Student: A histidine on one of this target's helices meets both antibody chains at once. What are we starting from?

The target, a dehydrogenase from Oceanospirillales: MSDSSVASFQFHRQQLAEFAEKLPVALAEVVQEEQKNELVANLAAACEALDQDHANGWHLAQNWFFSFIGNHPQLTPIVPRDLLWFLGGDCLHFLSDEEIDQFQKVEDKMADDNLSWSDAKRQIFNH

The starting antibody Fv: VH: EVQLVESGGGLVQPGGSLRLSCAASGFTIRNSAMHWVRQAPGKGLEWVASILVIIGNTYYADSVKGRFTISADTSKNTAYLQMNSLRAEDTAVYYCARIGSPGPYGGTEIRDYWGQGTLVTVSS VL: DIQMTQSPSSLSASVGDRVTITCRASQDISRMLAWYQQKPGKAPKLLIYSADRLLSGVPSRFSGSRSGTDFTLTISSLQPEDFATYYCQQFRRSELRVTFGQGTKVEIK

In silico complex, binder last:
């Protein structure tokens, strides 16, 4: 993982943590309590695995988000597109080829111009 | 241990039909995109069809569109390729695959799984 | 559709040789290219993903690189077990379309 990739990883990992923190509230009154608890617990386990065992944690997190979108399409808007890019794997099937190309350009821009993810994204996506 | 096992290949006359099966173990196909890739004798690899199992979206190569149907049965953890109106040029070894894709930040572990292949021969 | 033009179609080499195989995409595919090895009677085996990243367990004599739409697989010192056919592969995520190059057969001289 390059130095620019490390900075980008840290940003997205924080976005994942923020999503996980908000998830119980976002699911309240939308899904059954038992299902909510399972979704929250499984995401927490995936995040812990990602921090301790990157290879296994990546697969757990990818599977969680893939299944979440597939099983709960009405809740898709609460999932940031950037987070699907970060997770990769089968999650990329939910992004357009244009979005994938643009996110790659954001990564290249960060490295070339020493920009934050947010600043680089603004330049690429706002034209 | 992950395995993909194809079955259902054989000899069939032009215009005939076959159904291929791909039984998966060691992972849940519902959480995956599944693919069929074929290889004619002495030739290169040719993608045939894909399915994004959880939502059911299917995609086909132009050479098979309208004749082949990919499907999945999540209760059996099995993908299928229904092949109709078979032609001599469909003669190939058919591989079932889960073609993995890493994230830009993911670890080095990519889950790319292929079966052993099953031979389909279309001949008079 | 994206076309993947792979060259050469075959080559002969000796153990110890440096071998270079190229693949050109018909349009920009970023780093979304993989290299596969296939031996007779066997399924393809992934070697390199994301243009230049080695799969765990793949020998370090294999490397990949990218220059624009041109991608290269290099074997720095050919070994007897490396005689095989190599394919580049591009994968369109949103349409699940997979495109393989035509293949390069590496034969012992």
């Amino acid at each position: 993982m390059s130095d620019s990739s490390v900075a980008s990883f840290q940003f997205h990992r924080q976005q994942l943590a923020e999503f996980a923190e908000k998830l119980p509230v976002a699911l309240a009154e939308v899904v059954q309590e038992e299902q909510k608890n399972e979704l929250v617990a499984n995401l927490a386990a995936a995040c812990e695995a990602l921090d301790q065992d990157h290879a296994n944690g990546w697969h757990l997190a990818q599977n969680w988000f893939f299944s979440f979108i597939g099983n709960h399409p009405q809740l898709t808007p609460i999932v940031p597109r950037d987070l699907l890019w970060f997770l990769g794997g089968d999650c990329l099937h939910f992004l357009s080829d244009e979005e994938i190309d643009q996110f790659q350009k954001v990564e290249d821009k960060m490295a070339d111009d020493n920009l934050s993810w947010s600043d680089a994204k603004r330049q690429i996506f706002n034209h | 241990e992950v395995q993909l096992v194809e079955s259902g290949g054989g000899l069939v006359q032009p215009g005939g039909s076959l159904r291929l099966s791909c039984a998966a173990s060691g992972f849940t196909i519902r959480n995956s995109a599944m693919h069929w890739v074929r290889q004619a004798p002495g030739k290169g690899l040719e993608w045939v069809a894909s399915i994004l199992v959880i939502i059911g979206n299917t995609y086909y190569a132009d050479s098979v569109k309208g004749r082949f149907t990919i499907s999945a049965d999540t209760s059996k953890n099995t993908a299928y390729l229904q092949m109709n109106s078979l032609r001599a040029e469909d003669t190939a070894v058919y591989y079932c695959a889960r073609i993995g894709s890493p994230g830009p930040y993911g670890g080095t572990e990519i889950r790319d799984y292929w079966g052993q292949g099953t031979l389909v021969t279309v001949s008079s | 559709d994206i076309q993947m033009t792979q060259s050469p179609s075959s080559l002969s080499a000796s153990v110890g040789d440096r071998v270079t195989i190229t693949c050109r995409a018909s349009q920009d595919i970023s780093r979304m290219l993989a290299w596969y090895q296939q031996k007779p009677g066997k399924a393809p085996k992934l070697l390199i993903y994301s243009a230049d990243r080695l799969l765990s367990g793949v020998p370090s004599r294999f490397s990949g690189s990218r220059s624009g739409t041109d991608f290269t697989l290099t074997i720095s010192s050919l070994q007897p077990e490396d005689f095989a056919t190599y394919y580049c592969q591009q994968f369109r995520r949103s349409e699940l379309r997979v495109t393989f190059g035509q293949g390069t057969k590496v034969e012992i001289k």

Tutor: That histidine is H93. Numbering runs sequentially along each chain. HC and LC mark the antibody's heavy and light chains, and unmarked residues are the target's. All structures and binding effects here are model predictions, not experimental findings.

Student: The first mutant combines HC L52G, LC S30L and LC R93H. HC L52 rests against F66 and H93, and LC S30 against Q104. LC R93 lies along L92, H93 and I100, with a backbone hydrogen bond to H93. Is the association less stable?

Tutor: Yes, it is predicted to be less stable. No reliable binding arrangement emerges. Glycine removes a hydrophobic side chain from two target rings, a plausible cost, but the mutations can't be judged separately.

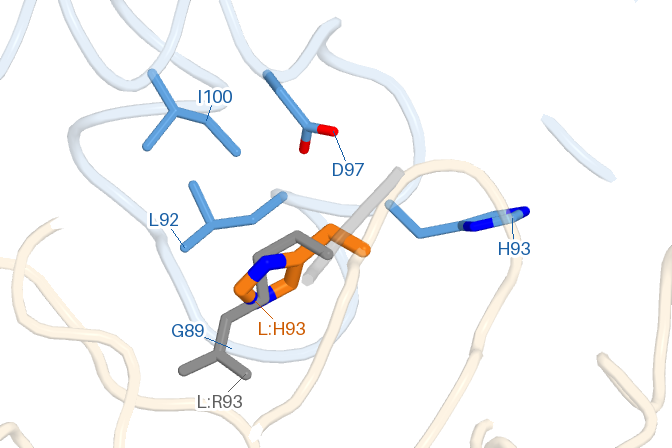
LC R93H near target L92, H93 and I100, with the old side chain gray, the new one orange and target residues blue. Dashes in these pictures mark polar contacts in a single prediction; the text follows the consensus of the predictions, so the two can differ.

Student: Next are HC R30H, S32N and I54Y. HC R30 hydrogen-bonds to N71, HC S32 grazes F66 and D90, and HC I54 sits against F66, S67 and G70. Gain, loss or no change?

Tutor: A large predicted loss, with no trustworthy placement. Tyrosine may crowd the helix, or histidine may fall short of N71.

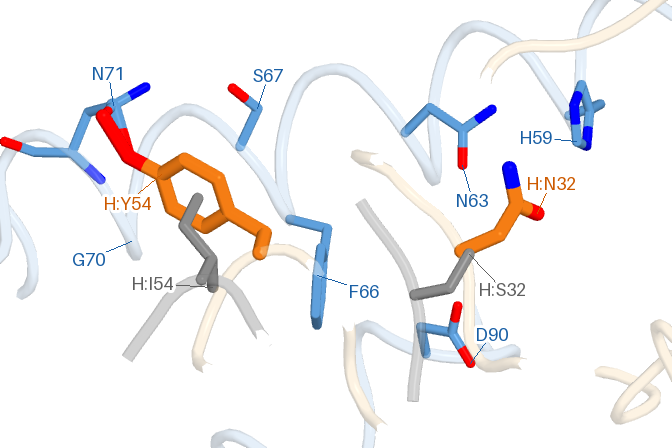
HC I54Y and S32N with target F66, S67, G70, N71 and D90.

Student: LC D28 is close to D101, another negative charge. Does LC D28E compromise recognition?

Tutor: No, predicted recognition is about the same. The glutamate makes no lasting contact, so the nearby like charge probably matters little.

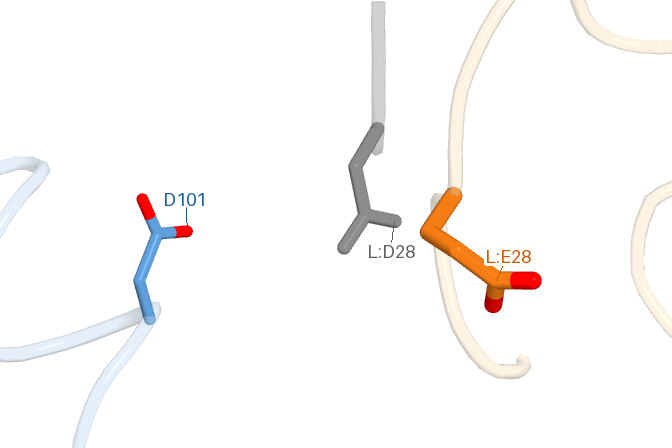
LC D28E beside target D101.

Student: Suppose HC L52N were built, changing only the leucine against F66 and H93. Would it beat the best design so far, still our starting one?

Tutor: Probably not; it is predicted to fall short, and its position on the target is uncertain. Asparagine is near leucine in size but polar, which suggests these rings prefer a nonpolar neighbour.

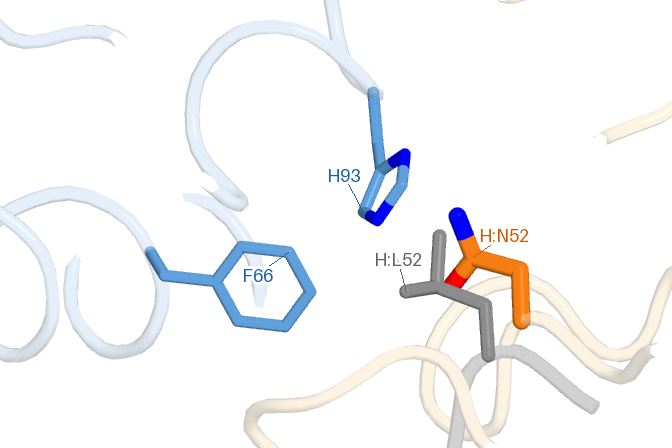
HC L52N with target F66 and H93.

Student: LC R93Y replaces the arginine lying along L92, H93 and I100. True or false: it would outperform the best design so far?

Tutor: True, in the prediction, and it is carried forward. Tyrosine keeps those contacts and the backbone bond to H93, and adds a backbone hydrogen bond to D97. An aromatic ring probably suits this largely hydrophobic patch better than a flexible, charged chain.

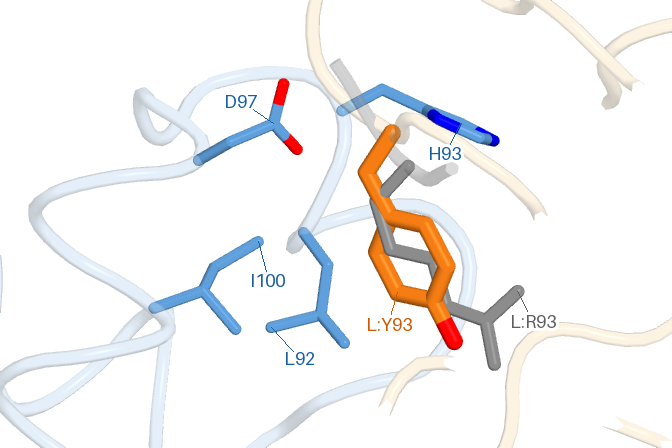
LC R93Y among target L92, H93, D97 and I100.

Student: On that design, take HC L52S, HC P104L and LC R92S. The leucine contacts F66 and H93, the proline W85 and F86, and the arginine forms a salt bridge with D97. Does the complex become less stable?

Tutor: Yes, much less stable by prediction, and no convincing arrangement appears. Lost hydrophobic bulk, a loosened loop and a missing charge pair could each contribute.

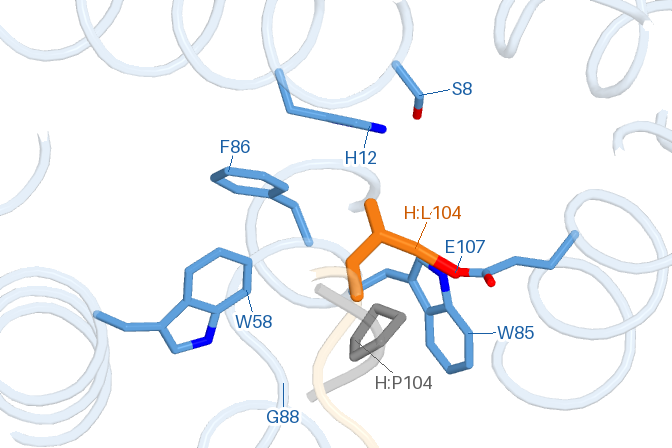
HC P104L near target W58, W85 and F86.

Student: HC L52A alone changes that same leucine on F66 and H93. Gain, loss or no change?

Tutor: A large computed loss. Alanine only brushes the two rings. Hydrogen bonds vanish from HC N31 to S67, HC E109 to H59 and LC Y93 to D97, although LC R31 gains a salt bridge with D108. Being nonpolar seems insufficient here: the side chain also needs reach.

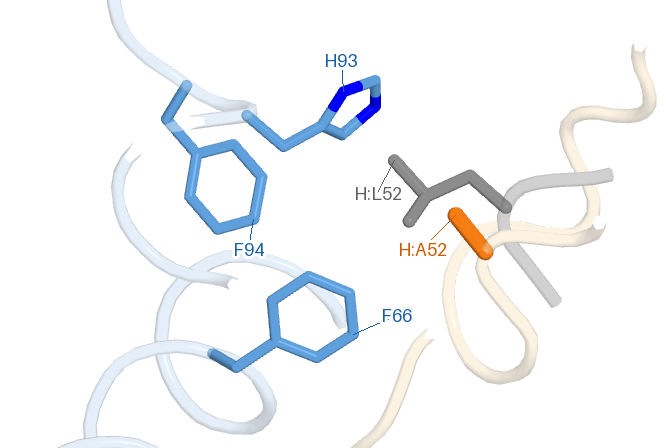
HC L52A with target F66, H93 and F94.

Student: Now HC N31V, L52Q and I55Y. HC N31 hydrogen-bonds to S67, HC L52 meets F66 and H93, and HC I55 skims G70. Is recognition compromised?

Tutor: Yes, severely, the model predicts, and it finds no dependable fit. Valine has no side-chain hydrogen bond to offer, and glutamine puts a polar group against the rings, but neither can be singled out.

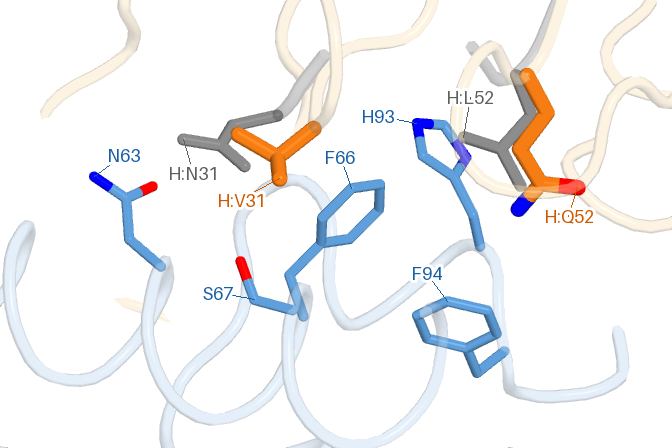
HC L52Q and N31V, laid onto the earlier design's pose, near target F66, S67 and H93.

Student: Consider HC I54T, HC P102L and LC R31N. The isoleucine rests on F66 and G70, the proline lightly touches G89 and L92, and the arginine lies against Q104. Would this mutant beat the best design so far?

Tutor: Probably not; it is expected to fall far short. With no clear placement to inspect, contacts can't tell us which mutation is responsible.

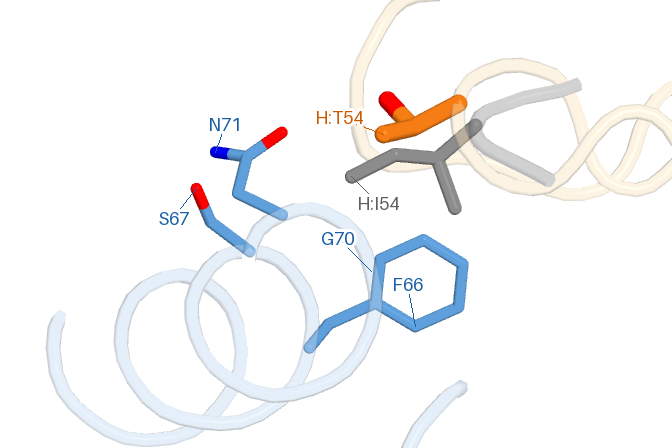
HC I54T with target F66, S67, G70 and N71.

Student: Then HC I54L, R98Q and S101G. HC I54 covers F66 and G70, HC R98 forms a salt bridge with D90, and HC S101 sits against G89, hydrogen-bonded backbone to backbone. True or false: this mutant would bind better?

Tutor: False, it is predicted to underperform. Leucine still covers F66 and G70 and adds S67, and glycine keeps the backbone bond, but glutamine lets go of D90. HC R111 pairs with D90 instead, while it and HC E109 lose contacts with H59. Removing the original charge pair may be costly, though that mutation isn't isolated.

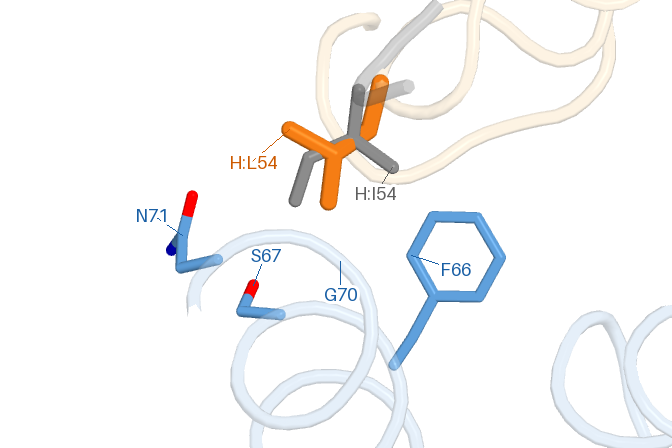
HC I54L beside target F66, S67 and G70.

Student: What about HC G100A, HC T108D and LC S30G? Neither HC residue has a lasting target contact, while LC S30 now hydrogen-bonds to Q104. Is the association less stable?

Tutor: No, it is predicted to be more stable, and all three mutations are carried forward. The new HC residues stay out of steady contact, LC G30 just grazes Q104, and LC M32 now settles against Q104. The contacts don't really explain the gain. Changes in loop shape might, but no one mutation can take the credit.

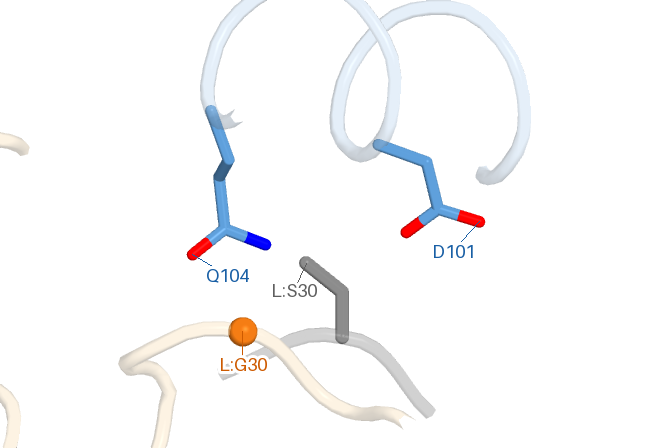
LC S30G near target D101 and Q104.

Student: From there, HC L52M swaps the leucine on F66 and H93. Gain, loss or no change?

Tutor: Essentially no predicted change, so leucine stays. Methionine keeps both contacts and also reaches F94. Unlike alanine or asparagine, it is both long and nonpolar, which is probably why it can stand in.

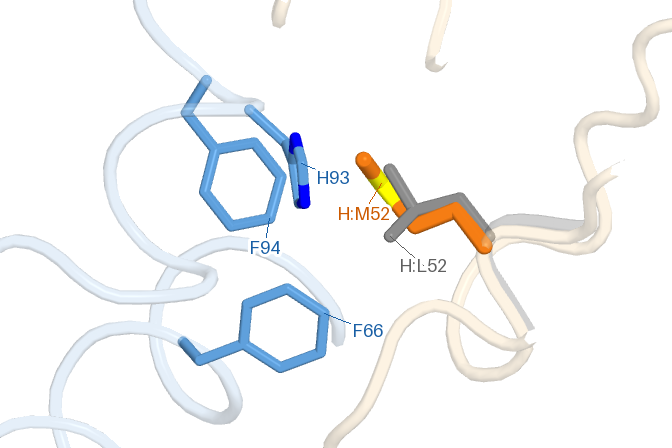
HC L52M with target F66, H93 and F94.

Student: Now HC L52M comes with HC G107S and LC G30S. Besides the leucine's contacts with F66 and H93, HC G107 brushes W58 and LC G30 brushes Q104. Does recognition suffer?

Tutor: Yes, predicted recognition is compromised. Methionine sits as it did alone, HC S107 has no stable contact, and LC S30 skims D101 and Q104. Among other shifts, HC Y105 stops pressing against E107, LC R31 loses its backbone bond to Q104, and LC M32 leaves W85. Since methionine alone is neutral, suspicion falls on one or both glycine replacements, or on the combination.

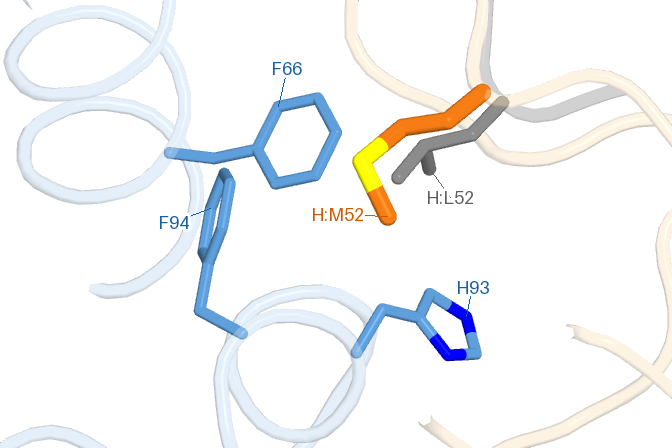
HC L52M, in the combined mutant, with target F66, H93 and F94.

Student: Take HC S101F, P102T and G106I. The serine rests on G89 and bonds to its backbone, the proline grazes L92, and the glycine grazes W58. If built, would this beat the best design so far?

Tutor: Probably not; the prediction has it falling short. Phenylalanine keeps only the backbone bond, threonine lightly touches G88, G89 and L92, and isoleucine finds no steady partner. HC Y105 no longer lies against E107, and LC S94 loses its backbone bond to D97. The added bulk may distort the HC loop without making useful contacts.

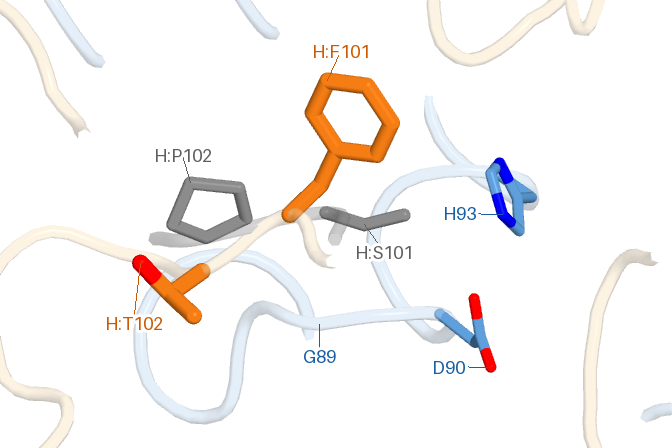
HC S101F and P102T near target G89, D90 and H93.

Student: HC I54T by itself changes the isoleucine on F66 and G70. True or false: it would outperform the best design so far?

Tutor: False, it is expected to bind less well. Threonine keeps G70 but loses F66. HC R30 also loses its bond to N71, although HC A33 gains a backbone bond to D90 and HC I55 reaches F94. A shorter, more polar side chain probably covers this patch poorly.

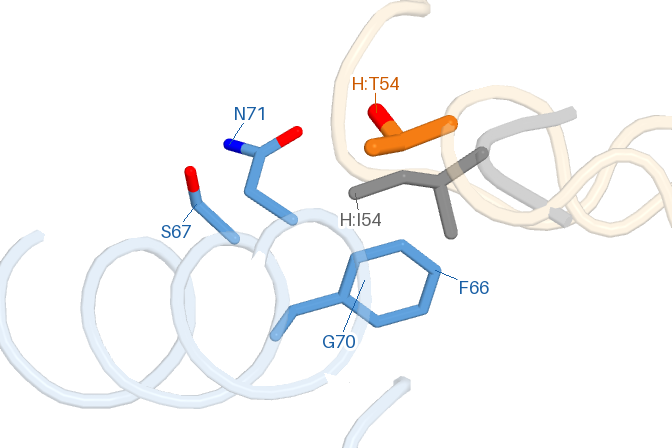
HC I54T alone, with target F66, G70 and N71.

Student: And HC I54V, at that same spot on F66 and G70? Is the association less stable?

Tutor: Yes, it is computed to be less stable. Valine still touches both residues, and HC A33 again bonds to D90, so contacts alone don't explain the drop. Together with threonine, it suggests that isoleucine's extra carbon helps fill the space.

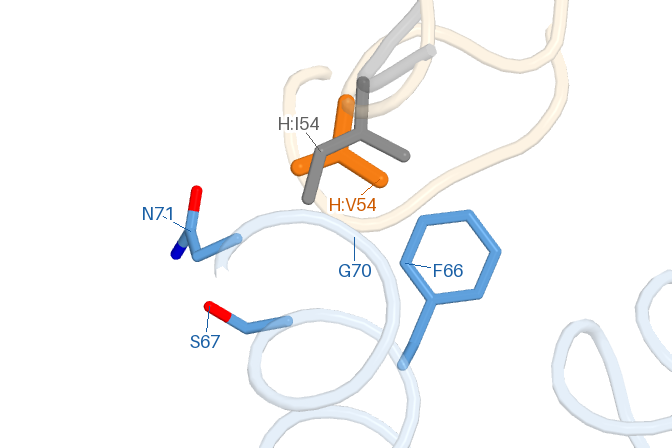
HC I54V with target F66 and G70.

Student: Which design is best overall?

Tutor: The one carrying LC R93Y, LC S30G, HC G100A and HC T108D. Its predicted binding is far better than the starting design's, with moderate confidence in the modelled interface.

Its sequence: VH: EVQLVESGGGLVQPGGSLRLSCAASGFTIRNSAMHWVRQAPGKGLEWVASILVIIGNTYYADSVKGRFTISADTSKNTAYLQMNSLRAEDTAVYYCARIASPGPYGGDEIRDYWGQGTLVTVSS VL: DIQMTQSPSSLSASVGDRVTITCRASQDIGRMLAWYQQKPGKAPKLLIYSADRLLSGVPSRFSGSRSGTDFTLTISSLQPEDFATYYCQQFRYSELRVTFGQGTKVEIK

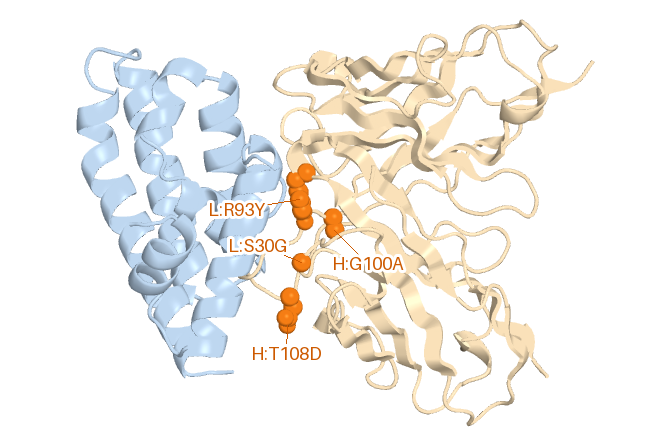
The final complex, with the target pale blue, the binder pale orange and side chains that differ from the start as orange spheres.

Student: So what does this target want from a binder?

Tutor: The predictions favor well-sized hydrophobic side chains around F66 and H93: leucine or methionine at HC 52, and isoleucine at HC 54. Along L92, H93 and I100, they prefer tyrosine to arginine at LC 93.

The modelled interface also pairs HC R98 with D90 and LC R92 with D97, and both arginines are replaced only in combinations that fare worse. HC S101 bonds to G89 through its backbone, HC R111 holds H59, and HC Y105 nestles among F9, H12, W58 and F86 while hydrogen-bonding to S8 and E107. These look worth keeping, though none is tested alone. LC G30, HC A100 and HC D108 are favored as a set.

The predictions argue against small or polar residues at HC 52, against shortening HC 54 and, less certainly, against adding bulk to the HC loop that runs past G89 and W58.